How does an antibody grip a surface rich in acidic side chains? This site on a GIN domain-containing protein from Xanthomonadaceae displays aspartates and a glutamate across neighbouring strands, flanked by loops with a few nonpolar groups. Covering a carboxylate strips away its water, a cost the binder must repay.

Target sequence: LVGSGDLKAREVHGAAEVAKVQSGEIKLHGVAGNIKIGTIGSGDVDIRDVQGNVNVESVASGALNVRKVRGDLSVAHKGSGDIDVSEVSGSTRVPTDK

Starting antibody Fv: VH: QVQLVQSGAEVKKPGASVKVSCKASGYTFTYSAMHWVRQAPGQGLEWIGKIWNPSGETHFNQKFEDRATLTVDRSTSTVYMELSSLRSEDTAVYYCAKRLVGALAYWGQGTTVTVSS VL: DIQMTQSPSSLSASVGDRVTITCRTSGNVDSKVAWYQQKPGKAPKLLIYNANTLQDAVPSRFSGSGSGTDYTLTISSLQPEDFATYYCQHYYDHPFTFGGGTKVEIK

The predicted pose of the binder on its target:
């Protein structure tokens, strides 16, 4: 859980899991395992250089930026926020309908 | 590197429409959104709206909702902004811009639209 | 709509001066504030986002602060290339809105 505060992590040797990002900023750069994020409210999430998969359950009004994922990327739900995804080696599943 | 290249300047009469293009390169266009902002001569910046490229879903500043249309051509990585029923106060530089981690980090060069009789 | 009231509208300063620009919002924007620099004939350039996070390649003399409804951009030692117009902007909800701008001129 990350409320309105920020989280920065680099060179994570395992997996990372964040249940909820309210209004804070999350930066996860250089992750060896999988990343799982539950809900992004109005917060901002930047994910780069992931060896595993990236799974995000929901993005409300905040922003999600994902770059350089060797596994798969999925985002199940999207509100009014912005998603920006690039350089995913596996599959990319993002909402394409409202 | 991200590049946003916009179409050239336009001169229009009141009541006409204008369609401005923004061609994107240097990133995965399909999984992103595009924003539009304008700036009247000597004035500040005004957000027009945005389009989610995969679905074409849009959000507008209410001021423009009746007259603005955003569309996307995914095959050419191009977003279009059309403004109809032009008035002299629509004279401005129109920018496309791309959001990165919250804020508008990449901007097109701008397209000058002049509305005069 | 959340309005951004930016002050001052202009200022004159000398190279080396410390410059402070303020932006007051009509409602809480939870630090979802950006600052842009714009030179004549050019598109705006992002300097600061999330109220206090410096965009890549932006000189460290630029800093942002604030919370709630009060936000500040500071230039610690003004350089010749910093004479420009600066805008604050919120991106908390739609519509995004900008402050009226602050023109920084050489004294």
């Amino acid at each position: 859980l990350v409320g309105s505060g920020d989280l920065k992590a680099r060179e994570v040797h395992g997996a990372a899991e964040v249940a909820k990002v309210q209004s804070g900023e999350i930066k996860l750069h250089g992750v060896a395992g999988n990343i799982k994020i539950g809900t992004i409210g109005s917060g901002d999430v930047d994910i780069r250089d992931v060896q595993g998969n990236v799974n995000v359950e929901s993005v409300a009004s905040g922003a999600l930026n994902v770059r350089k994922v060797r596994g798969d990327l999925s985002v199940a739900h999207k509100g009014s926020g912005d998603i920006d995804v690039s350089e995913v080696s596996g599959s990319t599943r993002v909402p394409t309908d409202k | 590197q991200v590049q946003l290249v916009q179409s050239g300047a336009e001169v229009k009469k009141p009541g006409a429409s204008v369609k401005v293009s923004c061609k994107a390169s240097g990133y995965t266009f399909t999984y992103s959104a595009m924003h539009w902002v304008r700036q009247a001569p000597g004035q500040g910046l005004e957000w027009i709206g945005k389009i989610w490229n995969p679905s074409g879903e849009t959000h507008f500043n209410q001021k423009f909702e009746d007259r603005a249309t955003l569309t996307v051509d995914r095959s050419t990585s191009t977003v279009y902004m059309e403004l109809s029923s032009l008035r002299s106060e629509d004279t401005a530089v129109y920018y496309c811009a791309k959001r990165l981690v919250g804020a508008l980090a990449y901007w097109g060069q701008g397209t000058t639209v002049t509305v005069s009789s | 709509d959340i309005q951004m009231t930016q002050s001052p509208s202009s200022l004159s300063a000398s190279v080396g001066d410390r410059v402070t620009i303020t932006c007051r919002t009509s409602g809480n924007v939870d630090s979802k504030v950006a600052w842009y620099q714009q030179k004549p004939g050019k598109a705006p350039k992002l300097l600061i986002y999330n109220a206090n996070t410096l965009q890549d390649a932006v000189p460290s003399r630029f800093s942002g602060s604030g919370s709630g409804t009060d936000y500040t951009l500071t230039i610690s030692s003004l350089q010749p290339e910093d004479f420009a117009t600066y805008y604050c902007q919120h991106y908390y909800d739609h519509p995004f809105t900008f402050g009226g701008g602050t023109k920084v001129e050489i004294k």

HC and LC denote the binder's heavy and light chains, and numbering runs sequentially along each chain. All structures and outcomes here are computed, with no experiment behind them. Each candidate is built on, and compared with, the current lead, initially the starting Fv.

## Candidate 1

HC Ala33, in CDR-H1, grazes target Asp82 and Ile83. Does swapping HC alanine 33 to serine make the binder less effective?

Result: No, it is predicted to be more effective, and becomes the current lead. HC Ser33 hydrogen-bonds to target Asp82, probably giving that carboxylate a useful partner with little added bulk. HC Arg99 also gains a salt bridge to target Asp44, and the HC Val101 backbone a hydrogen bond to target Asn65.

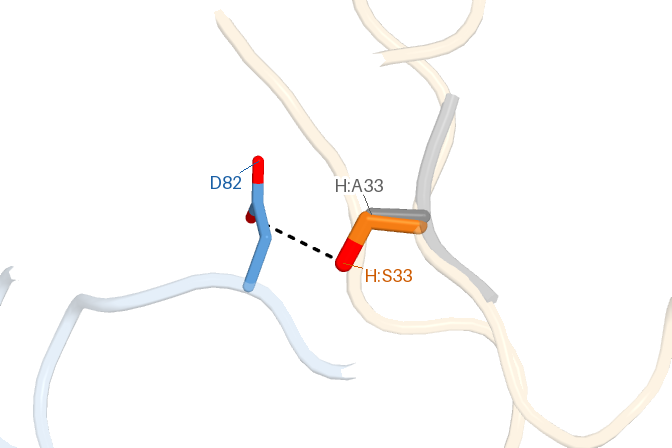
HC alanine 33 (gray) to serine (orange), with target Asp82 (blue). Throughout, dashed lines are the polar contacts of just the one model drawn; the text counts only contacts that most of the models share.

## Candidate 2

HC Ser32 and Gly56 skim the target, HC Arg99 pairs with target Asp44 and Asp82, and HC Val101 meets target Asp46 and Asn65. If we swap HC serine 32 to asparagine, glycine 56 to asparagine, arginine 99 to lysine and valine 101 to leucine, do we lose affinity?

Result: Yes, predicted affinity falls sharply, and no reliable complex emerges. Lysine keeps the charge but may not span two carboxylates as arginine does, though any of these swaps could be responsible.

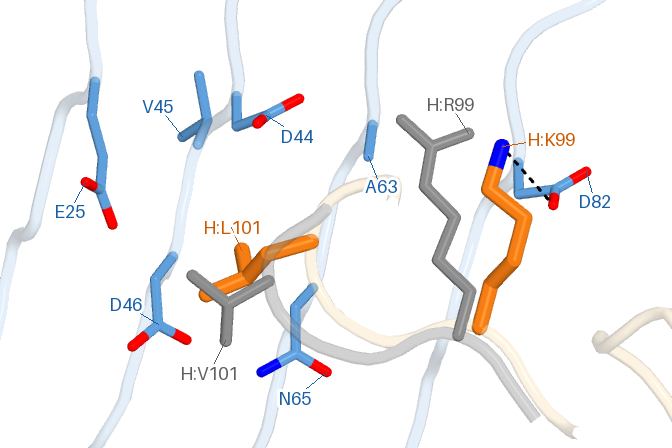
HC valine 101 to leucine and arginine 99 to lysine, with target Asp44, Asp46 and Asp82.

## Candidate 3

In CDR-H3, HC Lys98 pairs with target Asp84 and HC Arg99 with target Asp44 and Asp82, while the next two residues cover target Asn65 and Asp46. After swapping HC lysine 98 to arginine, arginine 99 to tryptophan, leucine 100 to phenylalanine and valine 101 to leucine, how does binding compare?

Result: It is predicted to be far worse than in the current lead, with no dependable placement. Crowding acids with nonpolar bulk while removing their partner is a plausible cause.

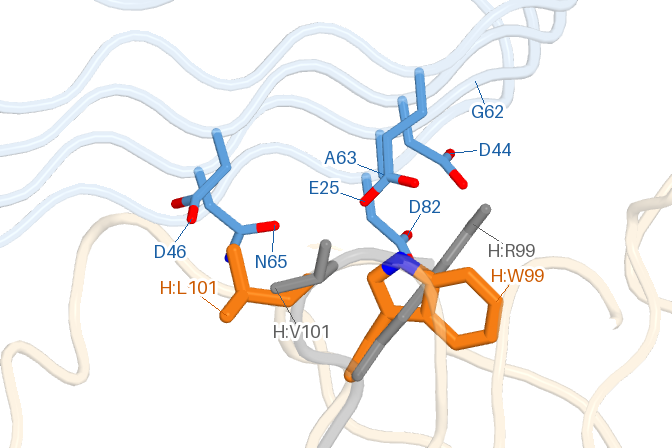
HC arginine 99 to tryptophan and valine 101 to leucine, overlaid on the earlier pose, with target Asp44, Asp46 and Asp82.

## Candidate 4

In CDR-H2, HC Trp52 lies against target Lys78, Ile83 and Val94 and hydrogen-bonds to the target Pro95 backbone. HC Ser55 touches target Thr96. Does swapping HC tryptophan 52 to tyrosine and serine 55 to tyrosine improve binding?

Result: No, predicted binding declines steeply. The new contacts are uncertain, but tyrosine may reproduce neither the indole's broad face nor its hydrogen-bond geometry.

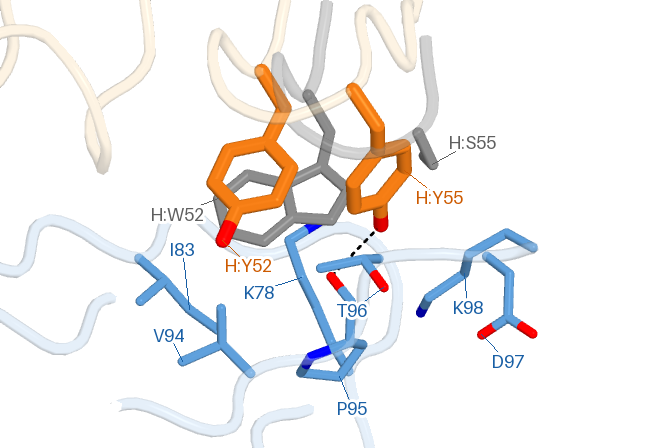
HC tryptophan 52 and serine 55 to tyrosine, with target Lys78, Ile83, Val94 and Thr96.

## Candidate 5

HC Ser55 rests on target Thr96, whereas HC Thr58 makes no lasting contact. Is there any binding penalty from swapping HC serine 55 to histidine and threonine 58 to valine?

Result: Yes, a large predicted penalty, with no trustworthy binding mode. The modest original contacts do not explain it.

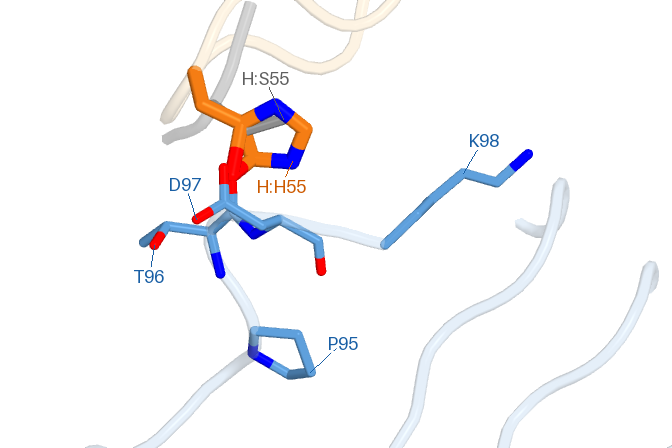
HC serine 55 to histidine, with target Pro95 through Lys98.

## Candidate 6

HC Tyr31 shares a backbone hydrogen bond with target Val85 and covers target Val85, Thr92 and Val94. HC Ser55 adjoins target Thr96. Does swapping HC tyrosine 31 to arginine and serine 55 to aspartate damage the interface?

Result: Yes, binding is expected to suffer badly, and the modelled complex is unreliable. Both swaps add charge, which may suit neither the largely nonpolar patch nor the neighbouring target loop.

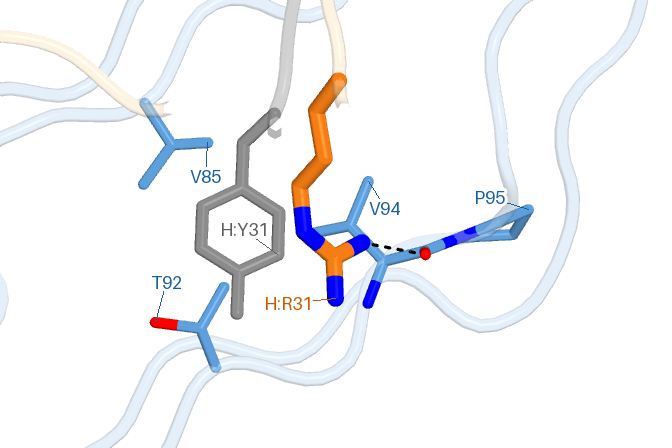
HC tyrosine 31 to arginine, with target Val85, Thr92 and Val94.

## Candidate 7

HC Trp52 covers target Lys78, Ile83 and Val94. HC Glu57 and, faintly, HC Gly56 touch target Lys98, while HC Gly102 brushes target Asp44, Ala63 and Asn65. Does swapping HC tryptophan 52 to asparagine, glycine 56 to leucine, glutamate 57 to arginine and glycine 102 to serine make the binder less effective?

Result: Yes, it is predicted to be much less effective, with no clear docking. Lost aromatic packing and repulsion from target lysines could both contribute.

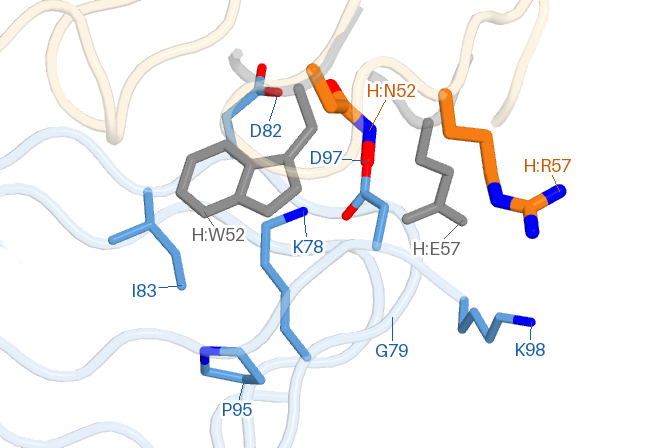
HC tryptophan 52 to asparagine and glutamate 57 to arginine, with target Lys78, Ile83 and Lys98.

## Candidate 8

HC Thr28 touches target Ser86, HC Lys98 pairs with target Asp84, HC Gly102 skims target Asp44, and LC Asp30 meets target Ser23. If we swap HC threonine 28 to tyrosine, lysine 98 to leucine and glycine 102 to aspartate, plus LC aspartate 30 to tyrosine, do we lose affinity?

Result: Yes, computed affinity drops heavily, leaving the contacts undefined. Removing a salt bridge while adding an acid near target Asp44 probably spoils the charge match.

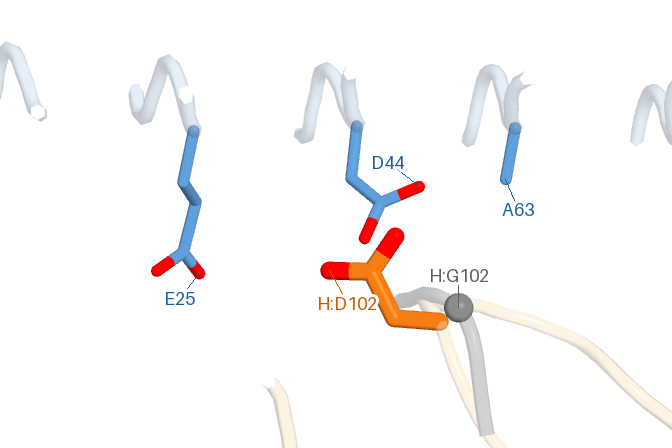
HC glycine 102 to aspartate, overlaid on the earlier pose, with target Glu25, Asp44 and Ala63.

## Candidate 9

HC Pro54 leans on target Thr96, and HC Val101 contacts target Asp46 and Asn65. After swapping HC proline 54 to leucine and valine 101 to threonine, how does the binder compare with the current lead?

Result: It is predicted to bind far worse and cannot be placed reliably. Losing proline may loosen CDR-H2, but that effect cannot be separated from the threonine's.

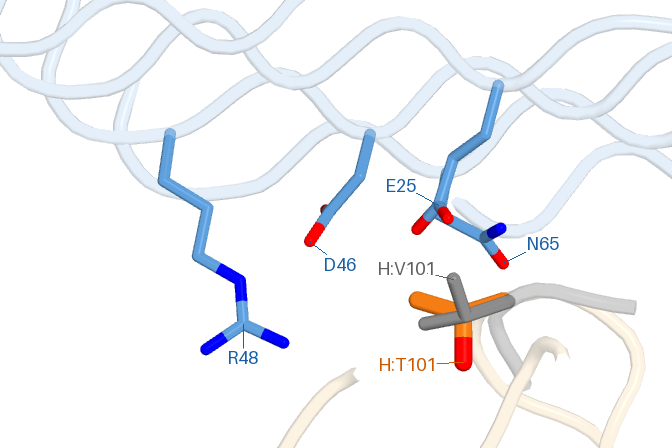
HC valine 101 to threonine, with target Asp46, Arg48 and Asn65.

## Candidate 10

HC Ser55 sits against target Thr96 without a hydrogen bond. Does swapping HC serine 55 to asparagine improve binding?

Result: No, predicted binding is on a par, so the current lead stays. HC Asn55 hydrogen-bonds to the backbone of target Thr96 and Asp97 and touches target Thr96 and Lys98. These bonds may only repay the cost of displacing water.

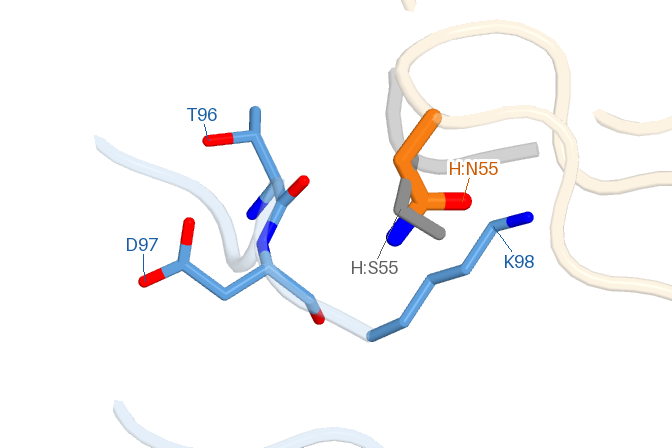
HC serine 55 to asparagine, with target Thr96, Asp97 and Lys98.

## Candidate 11

HC Tyr31 covers target Val85, Thr92 and Val94, and LC Tyr92, in CDR-L3, rests on target Ser42. Is there any penalty from swapping HC tyrosine 31 to leucine and LC tyrosine 92 to phenylalanine?

Result: None is predicted, and no bonus either, so neither swap is kept. HC Leu31 preserves the packing and backbone hydrogen bond, suggesting that this patch needs no aromatic ring. LC Phe92 scarcely reaches target Ser42, and HC Arg99 loses its bridge to target Asp44.

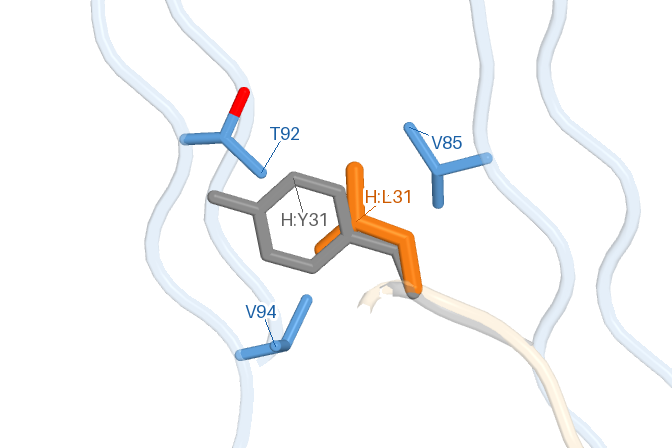
HC tyrosine 31 to leucine, with target Val85, Thr92 and Val94.

## Candidate 12

HC Arg99 bridges target Asp44 and Asp82, while the framework residue LC Tyr49 hydrogen-bonds to target Lys27. Does swapping HC arginine 99 to glutamine and LC tyrosine 49 to tryptophan damage the interface?

Result: Yes, modelled binding suffers greatly, with no convincing arrangement. Neutral glutamine probably leaves the acids poorly compensated, although the larger LC ring may also interfere.

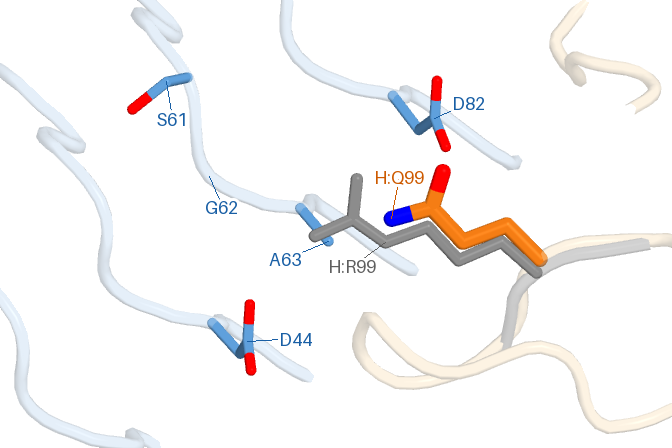
HC arginine 99 to glutamine, overlaid on the earlier pose, with target Asp44 and Asp82.

## Candidate 13

HC Thr28, in CDR-H1, lies against target Ser86. Does swapping HC threonine 28 to asparagine make the binder less effective?

Result: No, it is predicted to be about equally effective, and the current lead is unchanged. HC Asn28 touches the same serine, so one small polar residue apparently stands in for another.

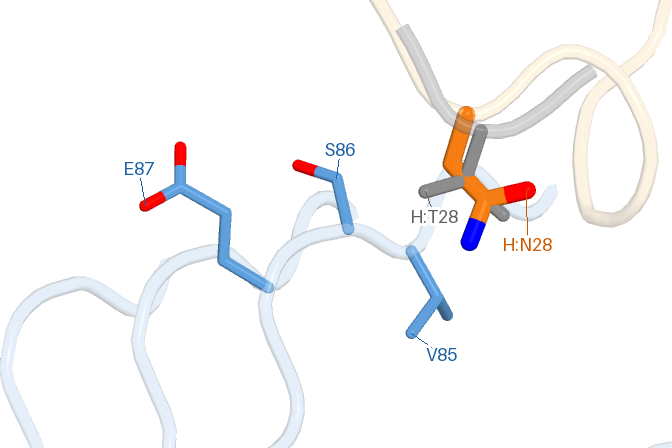
HC threonine 28 to asparagine, with target Val85, Ser86 and Glu87.

## Candidate 14

HC Lys98 pairs with target Asp84, HC Leu100 meets target Asn65, and HC Gly56 and Gly102 make only glancing contacts. If we swap HC glycine 56 to arginine, lysine 98 to arginine, leucine 100 to tryptophan and glycine 102 to methionine, do we lose affinity?

Result: Yes, predicted affinity falls a long way, and no credible complex forms. Every swap adds bulk, so crowding or distorted loops may be responsible.

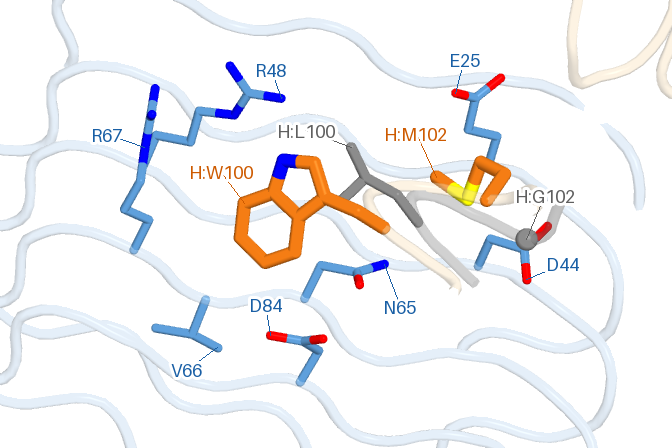
HC leucine 100 to tryptophan and glycine 102 to methionine, with target Asp44, Arg48 and Asn65.

## Candidate 15

HC Tyr31 covers the patch around target Val85, HC Asn53 has no steady partner, HC Ser55 touches target Thr96, and HC Leu100 meets target Asn65. After swapping HC tyrosine 31 to isoleucine, asparagine 53 to serine, serine 55 to asparagine and leucine 100 to aspartate, how does binding compare?

Result: It is predicted to be better, and all four swaps enter the current lead. HC Ile31 keeps the tyrosine's contacts, and HC Ser53 still has none. HC Asn55 hydrogen-bonds with target Thr96 and Lys98, and the HC Asp100 backbone takes over the bond to target Asn65 from HC Val101.

HC Trp52 shifts its hydrogen bond from the backbone of target Pro95 to that of target Ile83 and now rests against the proline, while HC Pro54 eases away from target Thr96. The gain may come from this collective resettling, and no single swap can claim it.

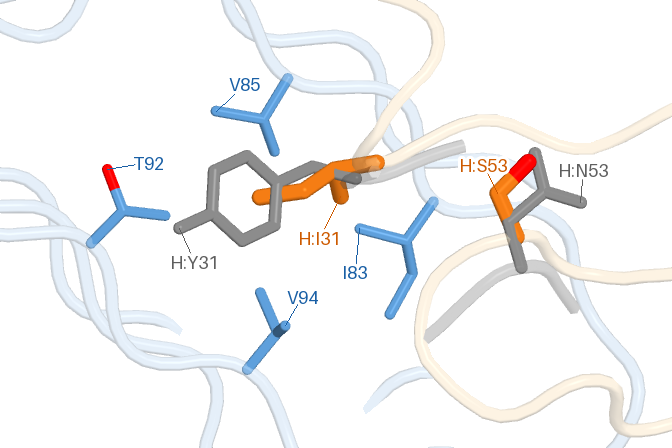
HC tyrosine 31 to isoleucine and asparagine 53 to serine, with target Ile83, Val85, Thr92 and Val94.

## Candidate 16

HC Thr28 touches target Ser86, and HC Val101 lies against target Asp46. Does swapping HC threonine 28 to asparagine and valine 101 to proline improve binding?

Result: Yes, predicted binding improves, and both swaps join the current lead. HC Asn28 hydrogen-bonds to the target Val85 backbone and, through its own backbone, to target Ser86. HC Pro101 settles against target Asp44 and Asn65, and LC Tyr49 gains contact with target Glu25. Proline may steady CDR-H3. The asparagine swap alone is neutral in an earlier lead, but its new bonds here mean either could contribute.

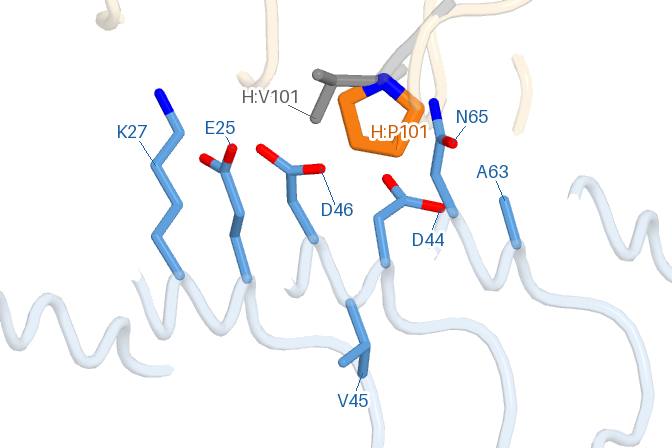
HC valine 101 to proline, with target Asp44, Asp46 and Asn65.

## Candidate 17

HC Ser33 bonds to target Asp82 and Asp84, and HC Arg99 to target Asp44 and Asp82. LC Tyr49 contacts target Glu25 and Lys27, and LC Tyr92 target Ser42. Is there any penalty from swapping HC serine 33 to glycine and arginine 99 to phenylalanine, plus LC tyrosine 49 to histidine and tyrosine 92 to tryptophan?

Result: Yes, a severe predicted penalty, with no settled binding mode. Depriving target Asp82 of polar partners is a likely cause, though the LC swaps may add to it.

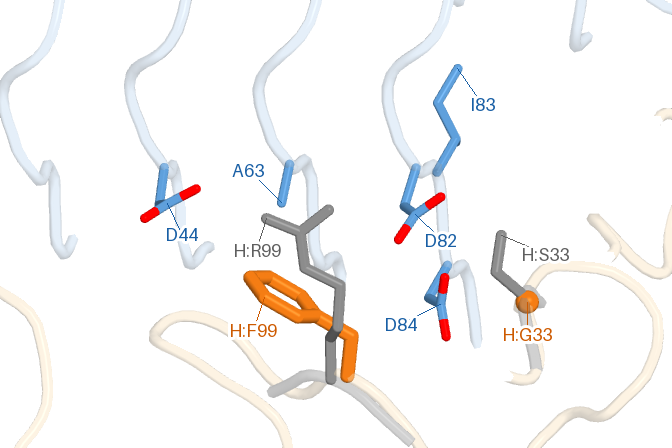
HC arginine 99 to phenylalanine and serine 33 to glycine, overlaid on the earlier pose, with target Asp44, Asp82 and Asp84.

## Candidate 18

HC Ser32 grazes target Ile83 and Asp84, HC Ser33 bonds to target Asp82 and Asp84, HC Pro54 brushes target Thr96, and LC His94 meets target Ser80. Does swapping HC serine 32 to histidine, serine 33 to threonine and proline 54 to tyrosine, plus LC histidine 94 to tyrosine, damage the interface?

Result: Yes, binding is expected to suffer heavily, and the new contacts cannot be trusted. Each replacement is larger and may not fit this close to the target.

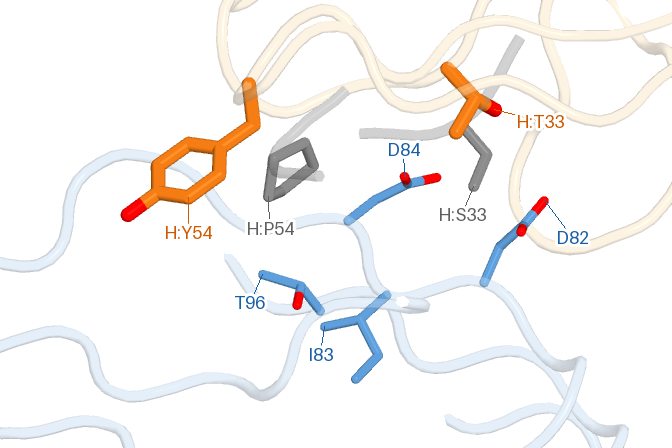
HC serine 33 to threonine and proline 54 to tyrosine, with target Asp82, Asp84 and Thr96.

## What the target wants

The best design is candidate 16, predicted to bind far better than the starting Fv. It carries HC Asn28, Ile31, Ser33, Ser53, Asn55, Asp100 and Pro101, with the LC unchanged.

Final sequence: VH: QVQLVQSGAEVKKPGASVKVSCKASGYNFTISSMHWVRQAPGQGLEWIGKIWSPNGETHFNQKFEDRATLTVDRSTSTVYMELSSLRSEDTAVYYCAKRDPGALAYWGQGTTVTVSS VL: DIQMTQSPSSLSASVGDRVTITCRTSGNVDSKVAWYQQKPGKAPKLLIYNANTLQDAVPSRFSGSGSGTDYTLTISSLQPEDFATYYCQHYYDHPFTFGGGTKVEIK

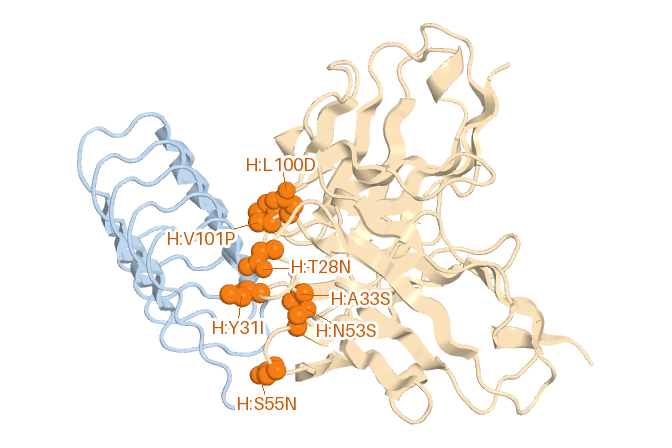
The final complex, with the target pale blue, the binder pale orange and the changed side chains as orange spheres.

The predictions favor positive charges and hydrogen-bond donors facing the acidic strands. HC Ser33, His35, Lys50 and Arg99 surround target Asp82, HC Arg99 and LC Lys32 pair with target Asp44, and HC Lys98 pairs with target Asp84. LC Tyr49 and Asn50 add hydrogen bonds to target Lys27 and Glu25, respectively. Acids fit where a basic partner is available: in the final model HC Glu57 pairs with target Lys78, and HC Asp100 with target Arg48, despite lying near target Asp46.

Around target Val94, the predictions favor tryptophan at HC 52 and a hydrophobic side chain at HC 31, where tyrosine, leucine and isoleucine all serve. Asparagines at HC 28 and 55 reach the target backbone, though neither helps alone, and compact proline suits HC 101.

The predictions argue against replacing HC Arg99, Lys98 or Trp52, putting charge at HC 31, or enlarging HC Ser32, Gly56 and Gly102. These cautions all come from combined swaps, so the blame at any one position remains an inference.